Interviewer: The target is the bacterial 3-deoxy-D-manno-octulosonate 8-phosphate phosphatase KdsC.

Target sequence: MDEKIKAKAQNIEMIGMDIDGVLTPGDIVIMESGEEIKSWNVKDRLGFNLARRAGNLRFAWISGRGCKQVEQRVEDLRIEAVRLKRLDKGKALEEILQEFKLKTENFAYIGDDLVDIPVLKRAGLSFCPKDAPEEVKRVVDCVTQTEGGRGVLREVVELILKLQGKWEKATGEYCNK

Starting minibinder: MRLSAEEKLERLARRLAELLRDPERPTYEVYDRASAIYGEALRRAESPEEEEALWEVRSREFRRWRALRDQ

Here is the predicted structure of the unmutated complex.
């Protein structure tokens, strides 16, 4: 099992993910103004940075929703491929692969619910949070130790960078000071 | 046909500016089409320096667009 996952991790060039239930706990606070507020985890912010700098990994967000906070976060985190308000995530995946000239083996995906299954089954390396439904857990390569919104992206990045032999490079700036 | 580093940046800027000048285009469509345009440009990048420059072009065009849209 670990050898199969290690082999898959070698090919990863892009990490795609859902937002709600992966990067957030899935809670949506709606203000009287109609504005939606999302709770983002700071561990994931460094995770994106480490993956880019040490892993040369790119990111895709595929969401059935969209709001200005997501737009701001895309810019803050430098998310290369973005699909908002997309019900058919399988089609979104096909578009992204073609646009970036990637094969499915180059694409990891993190999904938390039934709508993600078409992408999870096709991804070269697939993940779901600890608190995902059993039906989702059965189709992924790895279930994370963390729950959605509690650092799931960070955990996935650490695993991929370790398996690619890039984790010491990623942490060297911090650990060798 | 190969493009110079400068031609890659100018092509990206031109395509994004054209996309972003339509004030009635929905935001989700902007992101869909801009992602496609950027992905095609990034495919042709030949160095980390070219990738960084391409992102800076995208960031500049999006900042301008968001400022105009949000007024």
């Amino acid at each position: 099992m670990d050898e199969k996952i290690k082999a898959k991790a070698q090919n990863i060039e892009m990490i795609g993910m859902d937002i709600d239930g992966v990067l957030t706990p899935g809670d949506i606070v709606i203000m009287e103004s109609g504005e939606e507020i999302k709770s983002w985890n700071v561990k994931d912010r460094l995770g994106f940075n480490l993956a880019r700098r040490a892993g040369n990994l790119r990111f895709a967000w595929i969401s059935g929703r969209g709001c200005k906070q997501v737009e701001q976060r895309v810019e803050d985190l430098r998310i290369e491929a973005v699909r908002l308000k997309r019900l058919d995530k399988g089609k979104a995946l096909e578009e992204i692969l073609q646009e970036f000239k990637l094969k499915t083996e180059n694409f990891a995906y993190i999904g938390d619910d039934l709508v993600d299954i078409p992408v999870l089954k096709r991804a070269g390396l697939s993940f779901c949070p600890k608190d995902a439904p059993e039906e989702v857990k059965r189709v992924v390569d790895c279930v994370t130790q963390t729950e959605g919104g509690r650092g799931v992206l960070r955990e996935v990045v650490e695993l991929i960078l370790k398996l690619q032999g890039k984790w010491e490079k990623a942490t060297g700036e911090y650990c060798n000071k | 046909m190969r493009l110079s580093a400068e031609e890659k940046l100018e092509r990206l800027a031109r395509r994004l500016a054209e996309l972003l000048r339509d004030p009635e285009r929905p935001t989700y469509e902007v992101y869909d089409r801009a992602s496609a345009i950027y992905g095609e440009a990034l495919r042709r990048a030949e160095s980390p320096e070219e990738e960084e420059a391409l992102w800076e072009v995208r960031s500049r065009e999006f900042r301008r667009w968001r400022a105009l849209r949000d007024q």

Designer: All structures and binding effects here are computed predictions, not measurements.

Interviewer: What do Y31L, S35W and F62R do to the binder?

Designer: Predicted affinity is far lower, with no reliable binding pose, so the starting design remains the parent sequence. There, Y31 lies against target E71, V82 and L84, S35 hydrogen-bonds to the target's V82 backbone, and F62 rests on target E75. Losing aromatic rings or crowding the serine's site could each be responsible.

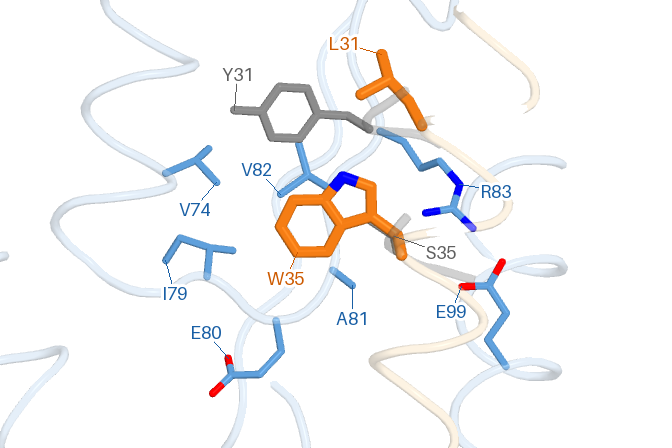
S35W and Y31L near target V74, V82 and R83, with old side chains gray, new ones orange and target residues blue. Throughout, dashed lines are the polar contacts of just the one model drawn; the text counts only contacts that most of the models share.

Interviewer: And S35D with L42F?

Designer: The predicted effect is strongly negative, again without a dependable pose. Aspartate brings negative charge near target E80 and E99, while phenylalanine adds bulk where L42 meets target R58 and F100. Either might be unwelcome.

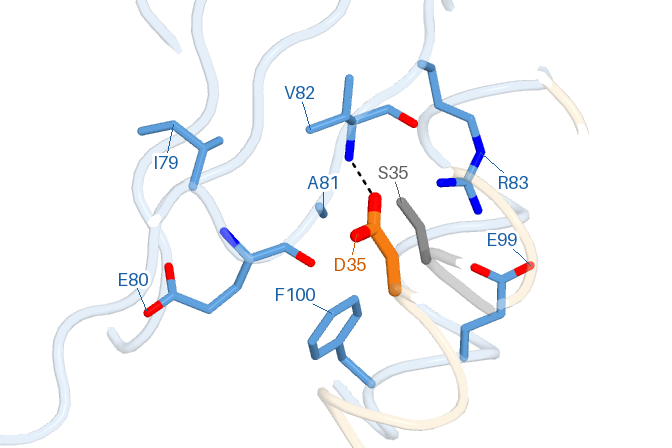
S35D among target E80, V82, R83 and E99.

Interviewer: How do Y28E and A36P fare?

Designer: They are predicted to stabilize the complex, and this mutant becomes the parent sequence. E28 keeps the tyrosine's packing on target L84 and K85 and adds a salt bridge to K85, a plausible source of the gain. P36 touches target E99, as alanine does. Elsewhere, binder S35 gains a hydrogen bond to target R83, and binder E56 pairs with target R78.

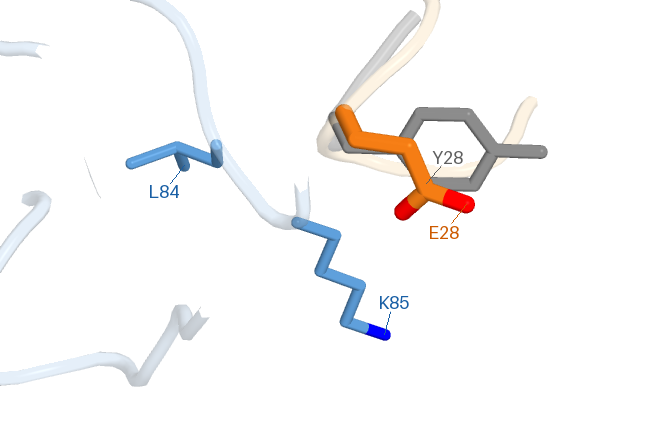
Y28E beside target L84 and K85.

Interviewer: What about E52Q and R66I?

Designer: Predicted affinity is much lower. Binder position 52 trades its salt bridge with target R78 for a hydrogen bond, and binder E56 loses its bridge to that arginine too. R66 pairs with target E75, whereas isoleucine finds no lasting partner. The lost charge pairs probably explain the drop.

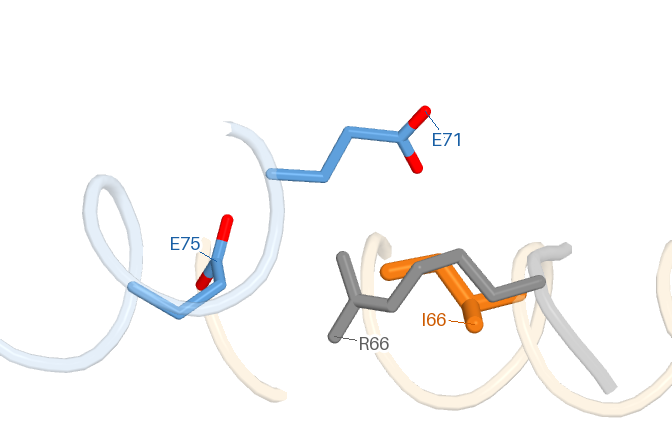
R66I with target E71 and E75.

Interviewer: Take S35Q, L42Y and E51R together.

Designer: The predicted effect is negative. Q35 swaps the serine's hydrogen bonds to target R83 and E99 for one to the E80 backbone, with broader packing. Y42 retains target E80 but loses target R58. Reversing the charge at 51 removes a salt bridge to that same arginine, so the extra packing may not cover the losses.

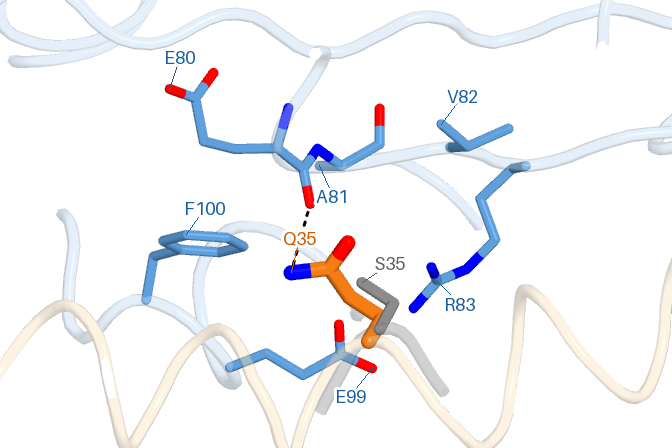
S35Q near target E80, R83, E99 and F100.

Interviewer: What happens with D32A and G39A?

Designer: Predicted affinity is higher, and both substitutions enter the parent sequence. A32 gives up salt bridges with target R83 and R86 and simply rests on R83. Where glycine only grazes target F100, A39 nestles against E99 and F100. Alanine also favors helices, so packing and helix stability may outweigh the lost bridges.

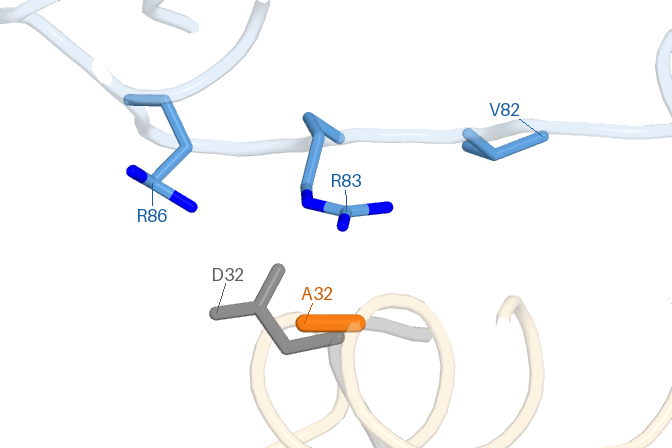
D32A beside target V82, R83 and R86.

Interviewer: And T27V with E52D?

Designer: The predicted effect is about neutral, so neither is adopted. Valine touches target E71 as threonine does, and aspartate preserves the salt bridge to target R78. Some packing shifts nearby, but both substitutions conserve their residue's role.

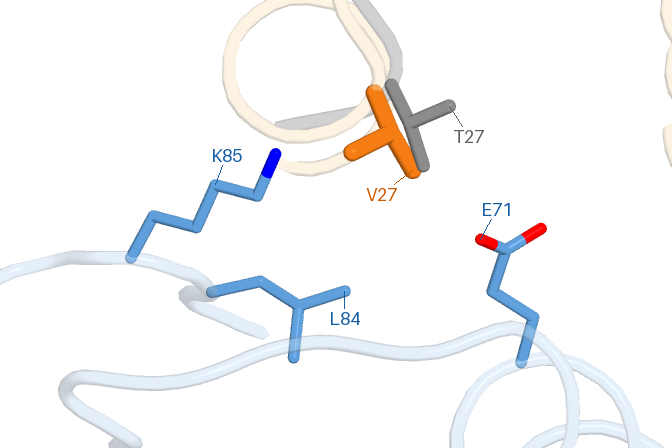
T27V near target E71, L84 and K85.

Interviewer: What comes of E28P and L42P?

Designer: They are predicted to destabilize the complex severely, and no trustworthy pose emerges. Proline cannot reproduce E28's bridge to target K85, and it may distort the binder's second helix where L42 meets target R58 and E80. P36 is accommodated in that helix, so proline's cost presumably depends on position.

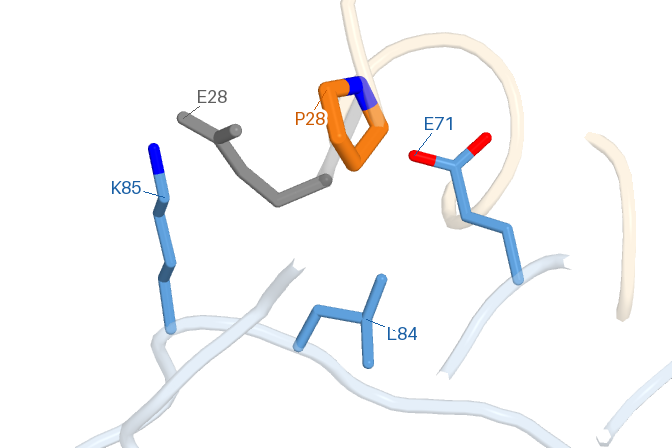
E28P, laid onto the parent's pose, with target E71, L84 and K85.

Interviewer: How about R43K and E51N?

Designer: Predicted affinity is lower. R43 hydrogen-bonds to the target's E99 backbone and lies along K101, while the shorter lysine merely brushes K101. N51 loses the salt bridge to target R58. Keeping a positive charge at 43 apparently does not preserve arginine's contacts.

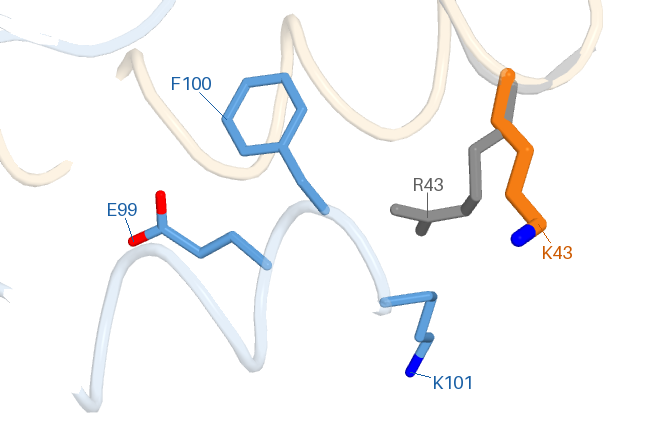
R43K beside target E99, F100 and K101.

Interviewer: What do T27V, Y31F and A34I give?

Designer: The predicted effect is positive, and all three join the parent sequence. F31 keeps target E71, V82 and L84 and adds V74; dropping the hydroxyl may suit this largely nonpolar patch. V27 still touches target E71, and I34 has no persistent target contact. Binder R58 also exchanges its bridge to target E75 for hydrogen bonds to the I79 and E80 backbone. No substitution can take sole credit.

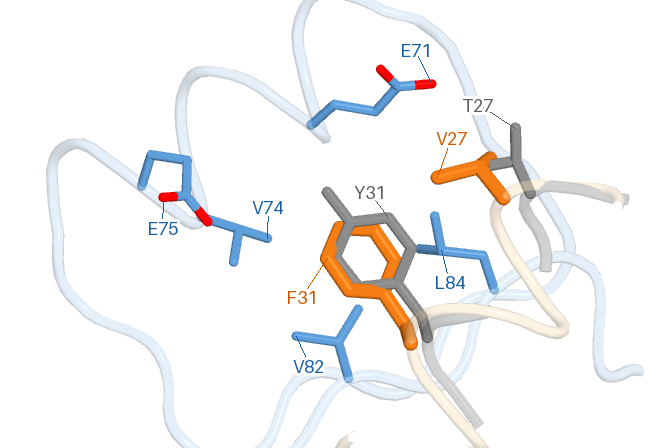
Y31F and T27V with target E71, V74, V82 and L84.

Interviewer: And F31I with A32I?

Designer: Predicted affinity is far lower. I31 holds target V82 and L84 but loses E71 and V74, suggesting that a ring spans this patch better than a branched chain. I32 still meets target R83, while binder R58 loses its backbone hydrogen bonds.

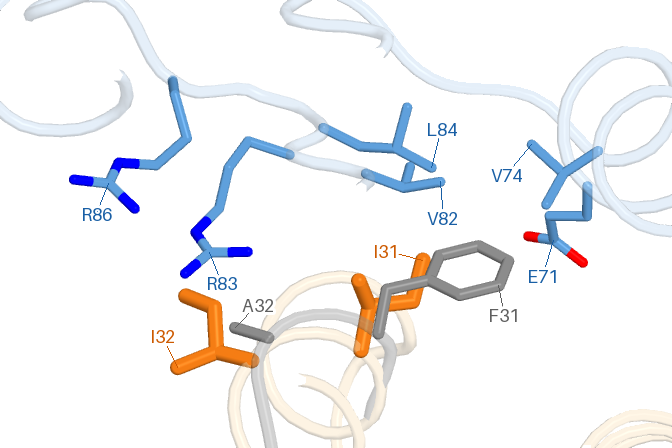
F31I and A32I near target V74, V82, R83 and L84.

Interviewer: What is the result of E28Y and S35Q?

Designer: The mutant is predicted to destabilize the complex greatly. Tyrosine retains the packing at 28 but cannot form the salt bridge to target K85. Q35 keeps hydrogen bonds to target R83 and E99 and adds contacts with A81, V82 and F100, yet binder R58 lets go of the target backbone. More contacts at one position need not improve the whole fit.

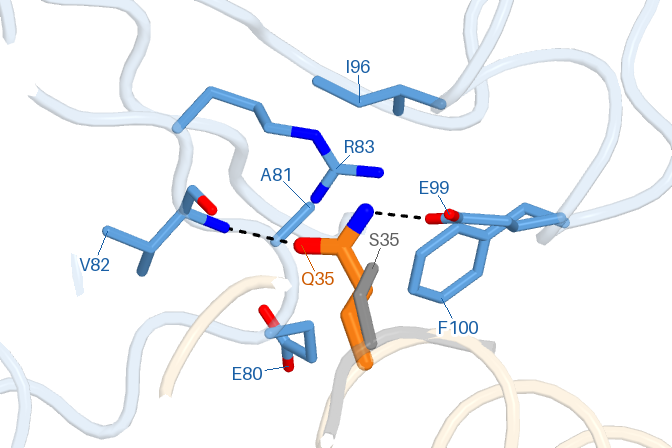
S35Q among target A81, V82, R83, E99 and F100.

Interviewer: How do F31W, R43P and F62L turn out?

Designer: The predicted effect is negative. W31 keeps the nonpolar patch but loses target E71, P43 gives up target E99 and K101, and L62 still touches target E75. Binder E28 also loses its bridge to target K85. Both ends of the second helix seem to loosen.

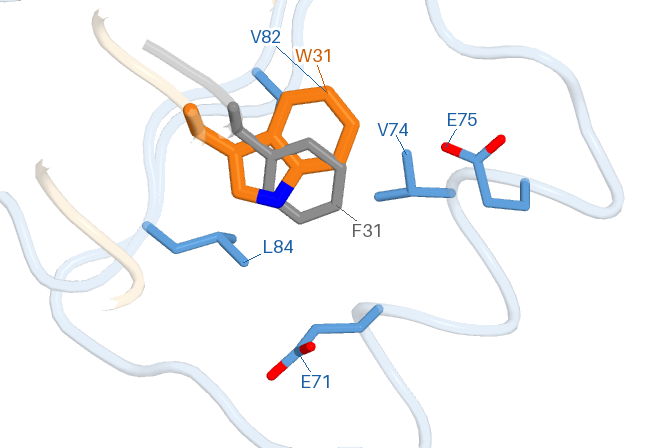
F31W with target E71, V74, V82 and L84.

Interviewer: What about V27Y and A39Y?

Designer: Predicted affinity is much lower, and the binder shifts position. Y27 reaches target L84 as well as E71, while Y39 leaves target E99 and F100 for E80. Binder F31 loses target E71 and L84, so the added bulk probably pushes the helix out of place.

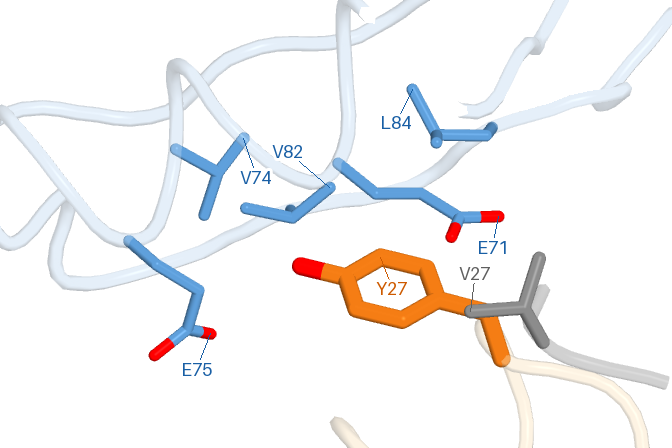
V27Y near target E71, V74 and L84.

Interviewer: And E28R, L42Q and E51H?

Designer: The predicted effect is strongly negative. R28 still lies against target L84 and K85, but now offers the lysine a like charge. Q42 only skims target R58, which leucine packs against, and H51 loses the salt bridge to it. Both basic target residues thus lose an acidic partner, a likely cost.

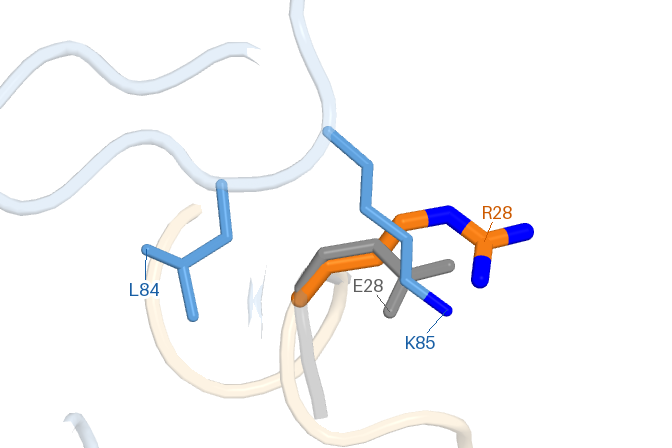
E28R beside target L84 and K85.

Interviewer: What follows from A32H, A39Y and E56Q?

Designer: They are predicted to destabilize the complex substantially. H32 adds a hydrogen bond to target R83, but binder S35 loses its own. Y39 keeps target F100 without E99, and Q56 gives up the bridge to target R78. Binder Y38 and L42 also lose packing, again suggesting crowding at 39.

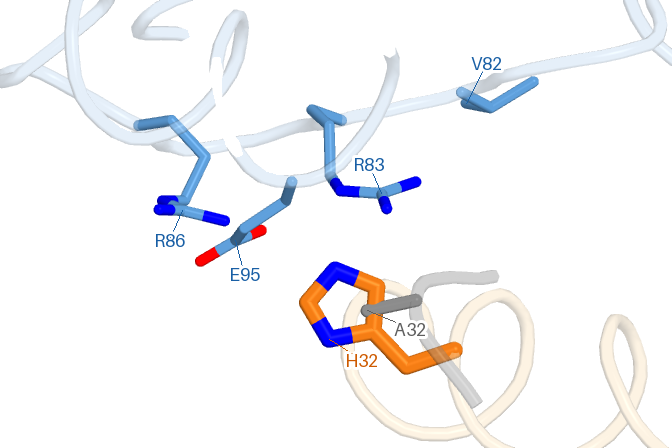
A32H near target R83, R86 and E95.

Interviewer: How do E28K, E52Q and R58E fare?

Designer: Predicted affinity is far lower, with no credible pose. The substitutions remove the acidic partner of target K85 and one of those of target R78. Glutamate at binder position 58 also cannot donate arginine's hydrogen bonds to the target's I79 and E80 backbone. Their separate costs are unknown.

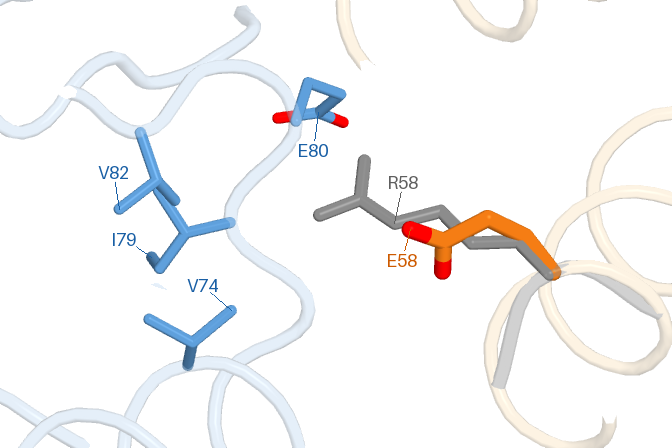
R58E, laid onto the parent's pose, with target V74, I79, E80 and V82.

Interviewer: Which design is best overall?

Designer: The one carrying T27V, Y28E, Y31F, D32A, A34I, A36P and G39A. Its predicted affinity is far higher than the starting design's, and its interface is modelled with confidence.

Final sequence: MRLSAEEKLERLARRLAELLRDPERPVEEVFARISPIYAEALRRAESPEEEEALWEVRSREFRRWRALRDQ

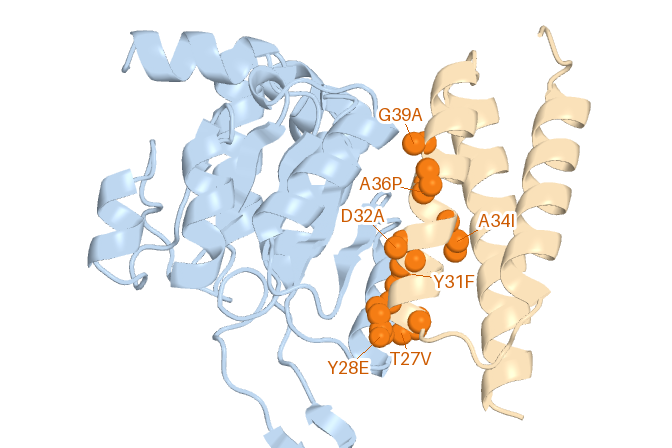
The final complex, with the target pale blue, the binder pale orange and side chains that differ from the start as orange spheres.

Interviewer: What does this target want from a binder?

Designer: The predictions favor a close-fitting second helix, with phenylalanine at 31 over target V74, V82 and L84. They favor compact residues around it: valine or threonine at 27, alanine at 32 and 39, and serine at 35, bonding to target R83 and E99. Leucine at 42 packs against target R58.

They also favor matched charges, with acidic residues at 28 for target K85, at 51 for target R58, and at 52 and 56 for target R78. Arginines at binder positions 43 and 58 bond to the target backbone, and R66 offers a polar partner to the target helix bearing Q72 and E75.

They disfavor neutralizing or reversing those charges, replacing the ring at 31 with a branched chain, and adding bulk at 35 or 39. Since the substitutions come in groups, these preferences remain inferences about each position.